Side chain substitutions in a minibinder against a cupin protein

The starting design is an 80-residue minibinder that lays its first strand alongside a strand of its target, a cupin domain-containing protein from Bacillales.

Target sequence: MNFPIEQVFSLSAAIAYRHNQIKSTVLISENNTNIVMYAMDSEESISSESSPNRKMVFVLDGSLNITINQTSYALHIGDSFVIDKNTQHAIEALERCKFVQINYNNKEI

Starting binder sequence: MKEVFEALLRRVTKAFPEYEEVLLGTRKLPDGSYRLVFLLFAKGRDEPAEYEVIVTPEEARALLSDPEFIRRVREVVAAQ

Backbone model:
Amino acid sequence: MNFPIEQVFSLSAAIAYRHNQIKSTVLISENNTNIVMYAMDSEESISSESSPNRKMVFVLDGSLNITINQTSYALHIGDSFVIDKNTQHAIEALERCKFVQINYNNKEI
Amino acid sequence: MKEVFEALLRRVTKAFPEYEEVLLGTRKLPDGSYRLVFLLFAKGRDEPAEYEVIVTPEEARALLSDPEFIRRVREVVAAQ
Repeated sequence: MNFPIEQVFSLSAAIAYRHNQIKSTVLISENNTNIVMYAMDSEESISSESSPNRKMVFVLDGSLNITINQTSYALHIGDSFVIDKNTQHAIEALERCKFVQINYNNKEI
Repeated sequence: MKEVFEALLRRVTKAFPEYEEVLLGTRKLPDGSYRLVFLLFAKGRDEPAEYEVIVTPEEARALLSDPEFIRRVREVVAAQ
């Protein structure tokens, strides 16, 4: 995704909610960092079995739950949560929500 | 249905080790069926590959042992 240079912009405005669907947009894809923005309708859920990278989830709009081993953590606008690598998890939209997922690798290339 | 979806995600994740991560998005539809979206993220790609299917609970369970399911996912993903 190409960001405007030397211009103020809203990340939240750059992705639109889509009815009954999850929308994803890769913001940055570099050797060691993958940043993806999601827009989820209410009651949508995203699950991952295993991730080789740590993930920081940062909420831009709305609210969501992150569930790990039957423990749920509620996140609202401005909240962050880090999921360790190789951890099964689910992200469930409590209301329609937008969030950024930052995936980063501990190893340099 | 949580356990079924987790098993499907595990099956696809194991079948596509060339991808860094596979995500499964789910939504229950008003008629009791589910929309499933598999997102496959590869290093160096700007967009994930996607596979979408709408299934009843019984169809979802059938996918756990369907030998053609992984082949269908691979064919759709390869076209992207």

Binder Leu24 and Thr26 pair, backbone to backbone, with target Ser47 and Ser45. The binder's first helix rests against target Ser47 to Glu49, and its second strand reaches target Asn20 and Val36.

All structures and effects on binding described here are computed, not measured. Each variant is made from the parent, meaning the best design so far, and compared with it.

Binder Ser33, in the second strand, and Glu58, in the second helix, have no lasting contact with the target. Would a variant with Ser33 to Thr and Glu58 to Asp outcompete the parent?

Prediction: Plausibly not; they look evenly matched, and the parent stays. Neither new residue engages the target, which probably explains why these conservative substitutions matter so little.

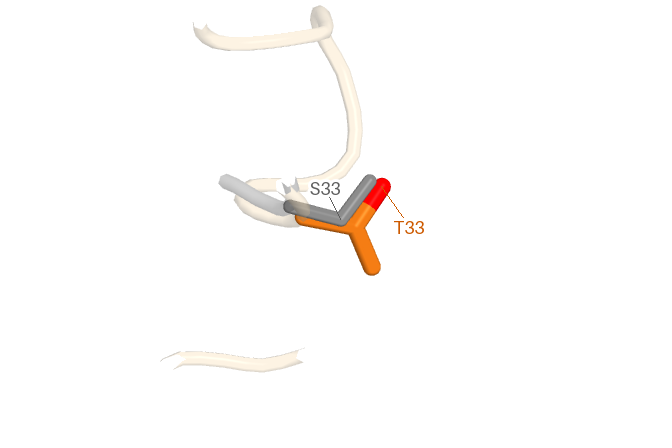
Binder Ser33 to Thr, with the old side chain gray and the new one orange; target residues, blue in close-ups, are too distant to appear here. The close-ups each come from a single predicted structure, whose polar contacts are dashed; the text goes by what most predictions agree on, which may be fewer bonds.

Binder Glu20, in the first strand, only grazes target Pro52 and Asn53. What is the expected binding outcome of Glu20 to Trp?

Prediction: Probably improved binding, and this variant becomes the parent. Trp20 packs against target Asn34 and Val36. Its broad ring likely covers a partly nonpolar patch that the charged glutamate leaves unused.

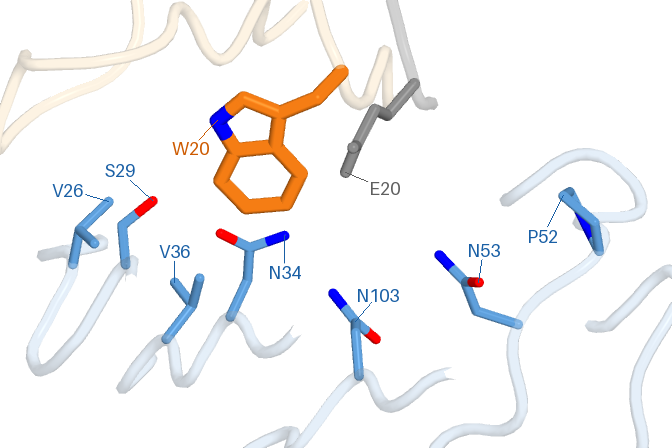
Binder Glu20 to Trp, with target Asn34, Val36, Pro52 and Asn53.

Binder Arg10, in the first helix, rests on target Glu49, while Gly25, in the first strand, brushes target Ile22, Ser45 and Ile46. Is Arg10 to Phe with Gly25 to Leu neutral as far as binding goes?

Prediction: No, it is strongly detrimental. Phe10 still meets Glu49 and Leu25 presses against Ile22 and Ile46, but binder Phe41 loses contact with target Tyr38. Leucine may crowd a tight space, or the loss of positive charge beside Glu49 may hurt; the pair does not separate these possibilities.

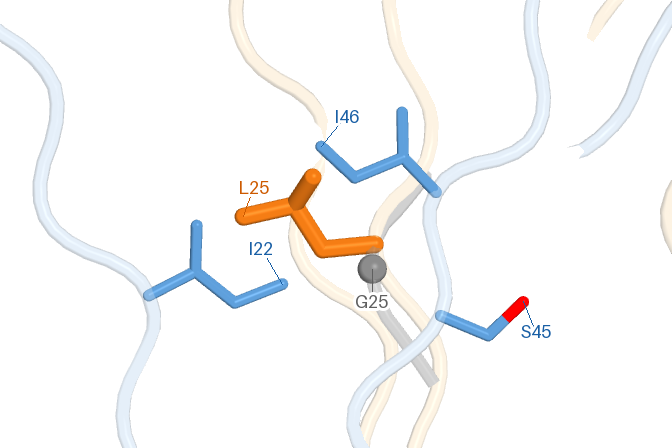
Binder Gly25 to Leu, with target Ile22, Ser45 and Ile46.

Binder Arg27, in the first strand, hydrogen bonds to target Asn20 and the Ser42 backbone and forms a salt bridge with Glu44. Does Arg27 to Tyr sacrifice predicted binding strength?

Prediction: Yes, strength is sacrificed. Tyr27 lies against target Glu43 and Glu44 without those polar bonds. A neutral ring seems a poor replacement for a positively charged hydrogen bond donor at this acidic patch.

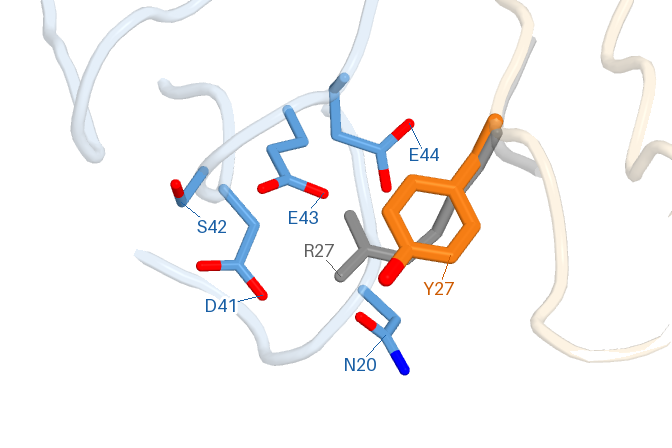
Binder Arg27 to Tyr, with target Asn20 and Asp41 through Glu44.

Binder Arg35, in the second strand, lies against target Asn20, hydrogen bonds to its backbone and forms a salt bridge with Glu44. Would the Arg35 to Phe variant outcompete the parent?

Prediction: No, plausibly it would lose. Phe35 has no stable contact with the target, although binder Phe41 now reaches target Ser24. The likely cost is the loss of arginine's polar interactions, which phenylalanine cannot reproduce.

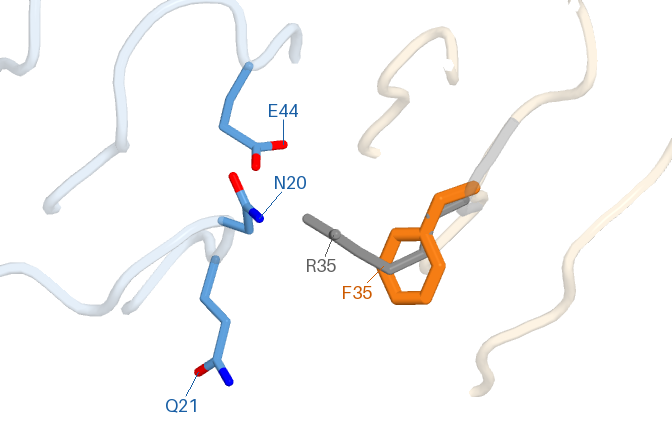
Binder Arg35 to Phe, with target Asn20, Gln21 and Glu44.

Binder Leu39, in the second strand, only just reaches target Ile22. How is Leu39 to Met expected to affect binding?

Prediction: Binding probably improves, and Met39 is carried forward. It packs against Ile22, perhaps because an unbranched, flexible chain extends where leucine cannot. Elsewhere, binder Arg27 gains salt bridges with target Asp41 and Glu43, and binder Phe41 gains contact with target Ser24.

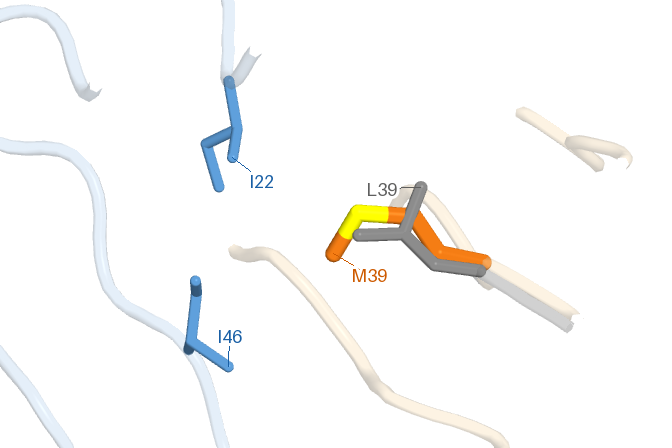
Binder Leu39 to Met, with target Ile22 and Ile46.

Binder Arg45 sits in a loop and skims target Val26. Is Arg45 to Ser a neutral change for binding?

Prediction: Yes, it is about neutral, so the parent keeps Arg45. Serine makes similarly faint contact with Val26, suggesting that this side chain contributes little.

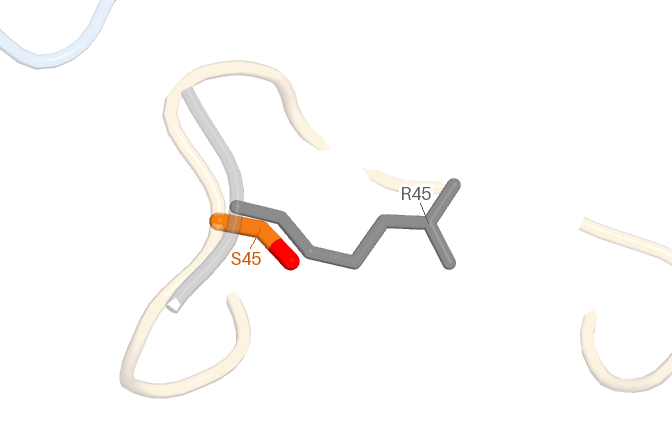
Binder Arg45 to Ser, with no target residue near enough to be drawn.

In the first helix, binder Leu9 lies against target Ser47, Ser48 and Glu49, and binder Arg10 touches Glu49 and shares a backbone hydrogen bond with it. Does Leu9 to Tyr with Arg10 to Glu sacrifice modelled binding strength?

Prediction: Yes, a great deal of it. Tyr9 no longer touches Ser47, and Glu10 puts a negative charge close to Glu49. Binder Leu23 loses contact with target Ser48, though binder Glu21 gains a hydrogen bond to target Asn103. Charge repulsion and the larger ring are both plausible causes.

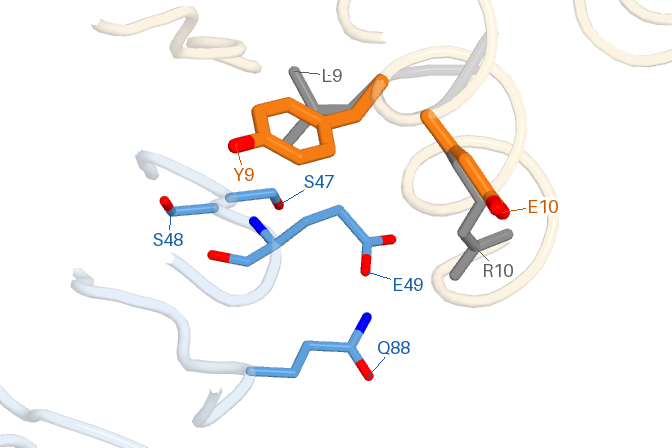
Binder Leu9 to Tyr and Arg10 to Glu, with target Ser47, Ser48, Glu49 and Gln88.

Binder Glu21, in the first strand, forms a salt bridge with target Lys55, while the binder's loop residue Arg45 grazes target Val26. Would a variant with Glu21 to Trp and Arg45 to Ala outcompete the parent?

Prediction: No, plausibly it would lose by a wide margin. Trp21 trades the salt bridge for contact with target Asn34 and Val36, the patch binder Trp20 already uses. Ala45 still grazes Val26, and binder Glu47 gains a salt bridge with target Lys23. Since serine is tolerated at position 45, losing Glu21 is the likelier cause, though it is not tested alone.

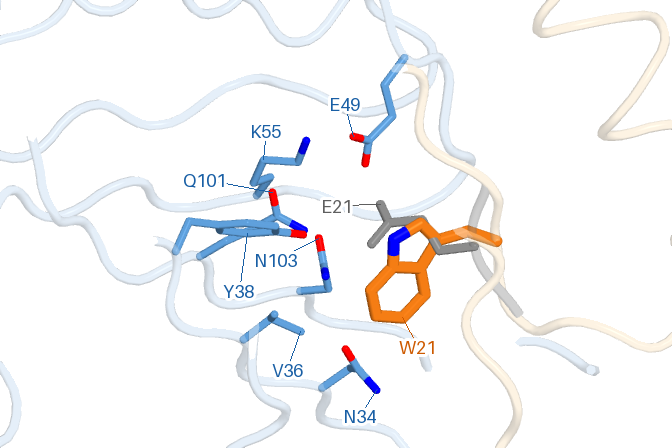
Binder Glu21 to Trp, with target Asn34, Val36, Tyr38 and Lys55.

Binder Met39 packs against target Ile22 from the second strand. What is the expected binding outcome of Met39 to Arg?

Prediction: Probably greatly diminished binding. Arg39 still touches Ile22 and adds a hydrogen bond to its backbone. Binder Glu21 gains a hydrogen bond to target Ser48, while binder Arg27 loses its salt bridge with target Asp41. The new bonds may not repay the cost of taking a charged group out of water and setting it beside isoleucine.

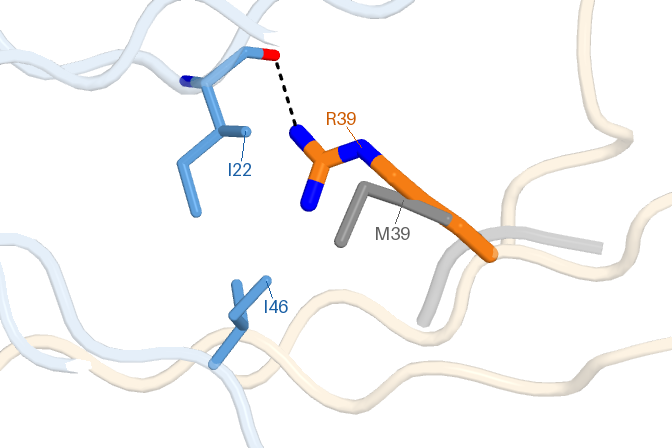
Binder Met39 to Arg, with target Ile22 and Ile46.

In the first strand, binder Leu23 packs against target Tyr38, Ile46 and Ser48, and binder Thr26 pairs with the backbone of target Ser45. Is Leu23 to Glu with Thr26 to Ser neutral for binding?

Prediction: No, it is beneficial, and both substitutions enter the parent. Glu23 stays against Tyr38 and Ile46 while adding hydrogen bonds to Tyr38 and Ser48 and a salt bridge with target Lys55. Ser26 keeps the backbone pairing, and binder Met39 gains contact with Ile46. Glutamate appears to suit a site lined with hydroxyl groups and a positive charge, although a contribution from Ser26 cannot be excluded.

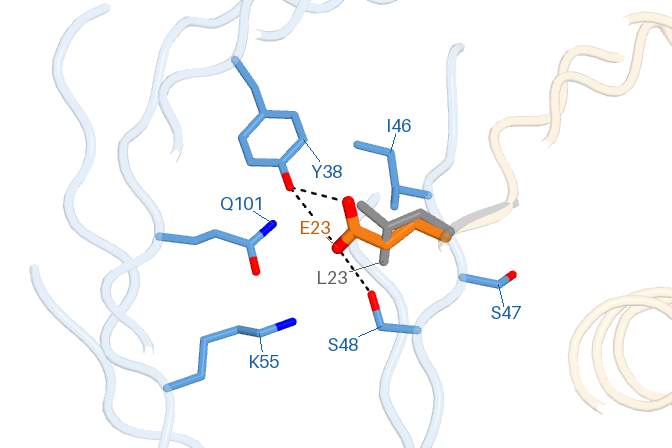
Binder Leu23 to Glu, with target Tyr38, Ile46, Ser48 and Lys55.

Binder Arg10 rests on target Glu49, and binder Phe41, in the second strand, spans target Ser24, Val26, Val36 and Tyr38. Does Arg10 to Glu with Phe41 to Ile sacrifice predicted binding strength?

Prediction: Yes, and the loss is large. Glu10 sits against the like-charged Glu49, Ile41 reaches only Val36, and binder Glu23 no longer packs against Tyr38. Repulsion and the smaller side chain's poorer coverage may both contribute.

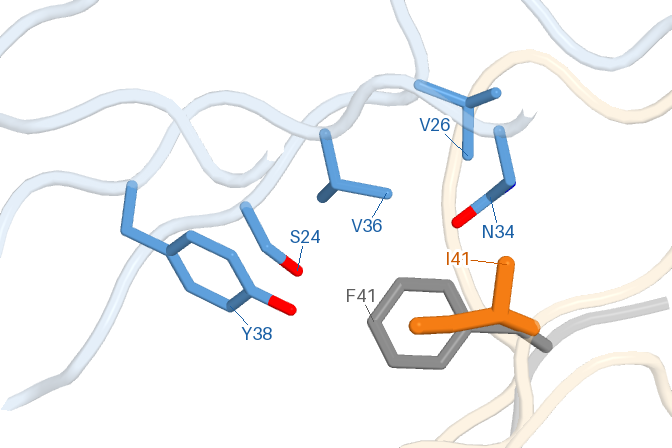
Binder Phe41 to Ile, with target Ser24, Val26, Val36 and Tyr38.

Binder Arg27 now forms salt bridges with target Asp41, Glu43 and Glu44, besides its hydrogen bonds to Asn20 and Ser42. Binder Asp46, in a loop, hydrogen bonds to the backbone of target Met1 and uses its own backbone to hold Thr25 and Val26. Would a variant with Arg27 to Lys and Asp46 to Ala outcompete the parent?

Prediction: No, plausibly it would lose. Lys27 bonds to Asn20 and touches Glu43 and Glu44, but lacks the salt bridges and the Ser42 bond. Ala46 retains the backbone bonds and loses the one to Met1. Arginine's forked tip may bridge partners that lysine cannot, but either substitution could account for the decline.

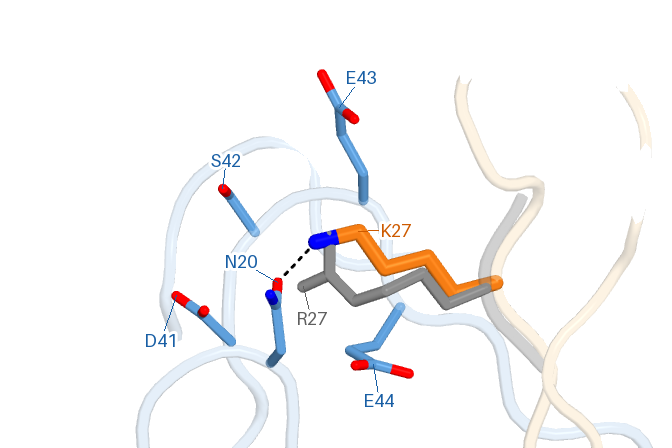
Binder Arg27 to Lys, with target Asn20 and Asp41 through Glu44.

Binder Leu9 lies against target Ser47, Ser48 and Glu49, while binder Leu24, in the first strand, pairs with the Ser47 backbone. What is the expected binding outcome of Leu9 to Tyr with Leu24 to Trp?

Prediction: Probably much weaker binding. Tyr9 hydrogen bonds to Ser48 and the Glu49 backbone, and Trp24 keeps its pairing while leaning on Ser47. Binder Lys2 and Val22 also gain polar contacts with target Glu92 and Ser48, respectively. However, binder Ser26 loses its pairing with target Ser45, Glu23 its bond to Ser48, and Arg27 its salt bridge with Asp41. The added bulk may push the first strand out of position.

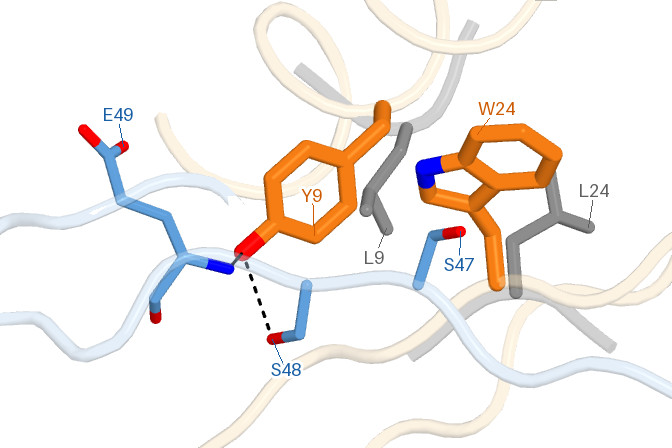
Binder Leu9 to Tyr and Leu24 to Trp, with target Ser47, Ser48 and Glu49.

Binder Trp20 covers target Asn34 and Val36. Is Trp20 to Glu, which restores the starting residue, neutral for binding?

Prediction: No, it is highly detrimental. Glu20 only brushes target Ser29, and binder Phe41 loses contact with target Val26. The ring's packing apparently remains important after the other changes to the parent.

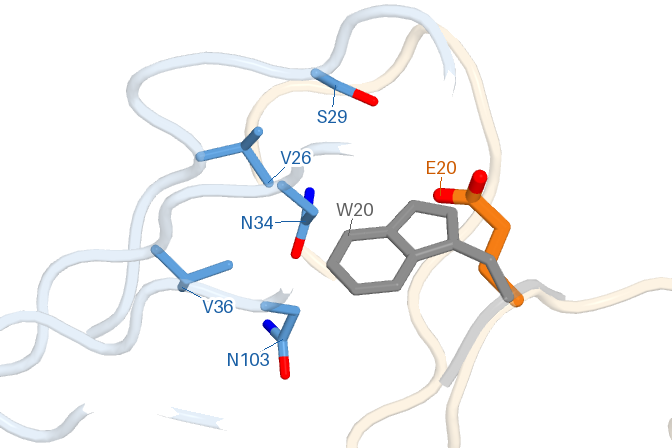
Binder Trp20 to Glu, with target Val26, Ser29, Asn34 and Val36.

The parent still has Trp20 against target Asn34 and Val36. Does Trp20 to Ser sacrifice computed binding strength?

Prediction: Yes, strength is sacrificed. Ser20 makes no lasting target contact, and binder Glu23 stops packing against target Tyr38. Because uncharged serine also falls short, tryptophan's advantage likely comes from its own packing as well as from any benefit of removing glutamate's charge.

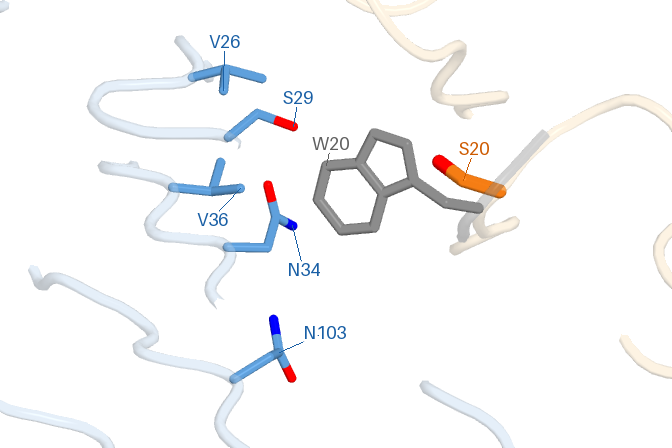
Binder Trp20 to Ser, with target Val26, Ser29, Asn34 and Val36.

The best design overall carries Glu20 to Trp, Leu23 to Glu, Thr26 to Ser and Leu39 to Met. It is predicted to bind far better than the starting design, and its interface is modelled with confidence.

Final binder sequence: MKEVFEALLRRVTKAFPEYWEVELGSRKLPDGSYRLVFMLFAKGRDEPAEYEVIVTPEEARALLSDPEFIRRVREVVAAQ

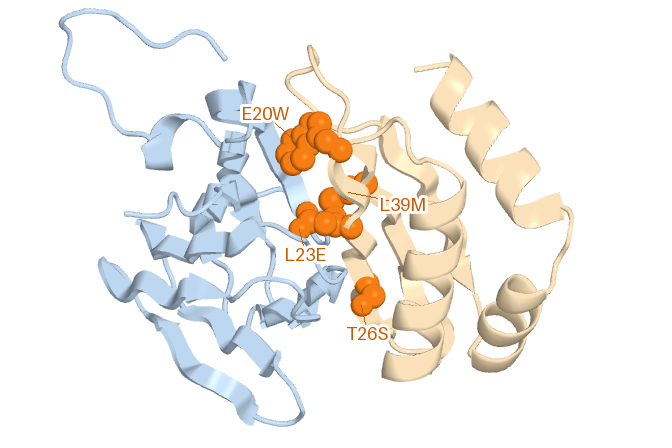
The whole final complex, with the target pale blue, the binder pale orange and the side chains that differ from the start as orange spheres.

For this target, the predictions favor a binder strand that pairs through positions 24 and 26 with target Ser47 and Ser45, with side chains matched to the surrounding patches. The nonpolar surfaces suit a large aromatic at binder position 20, over target Asn34 and Val36, and a flexible, uncharged methionine at 39, which touches target Ile46 in the final model. Phenylalanine at 41 spans the target surface from Ser24 and Val26 to Val36 and Tyr38. The polar surfaces suit glutamates at binder positions 21 and 23, facing target Lys55, and arginines at 27 and 35, near target Asn20 and the acidic stretch from Asp41 to Glu44.

The predictions disfavor a small or acidic residue at binder position 20, aromatics in place of Arg27 or Arg35, and arginine at 39. With less certainty, since the evidence comes from paired substitutions, they also argue against negative charge at 10 beside target Glu49, a smaller side chain at 41, lysine at 27, and extra bulk at 9, 21, 24 or 25.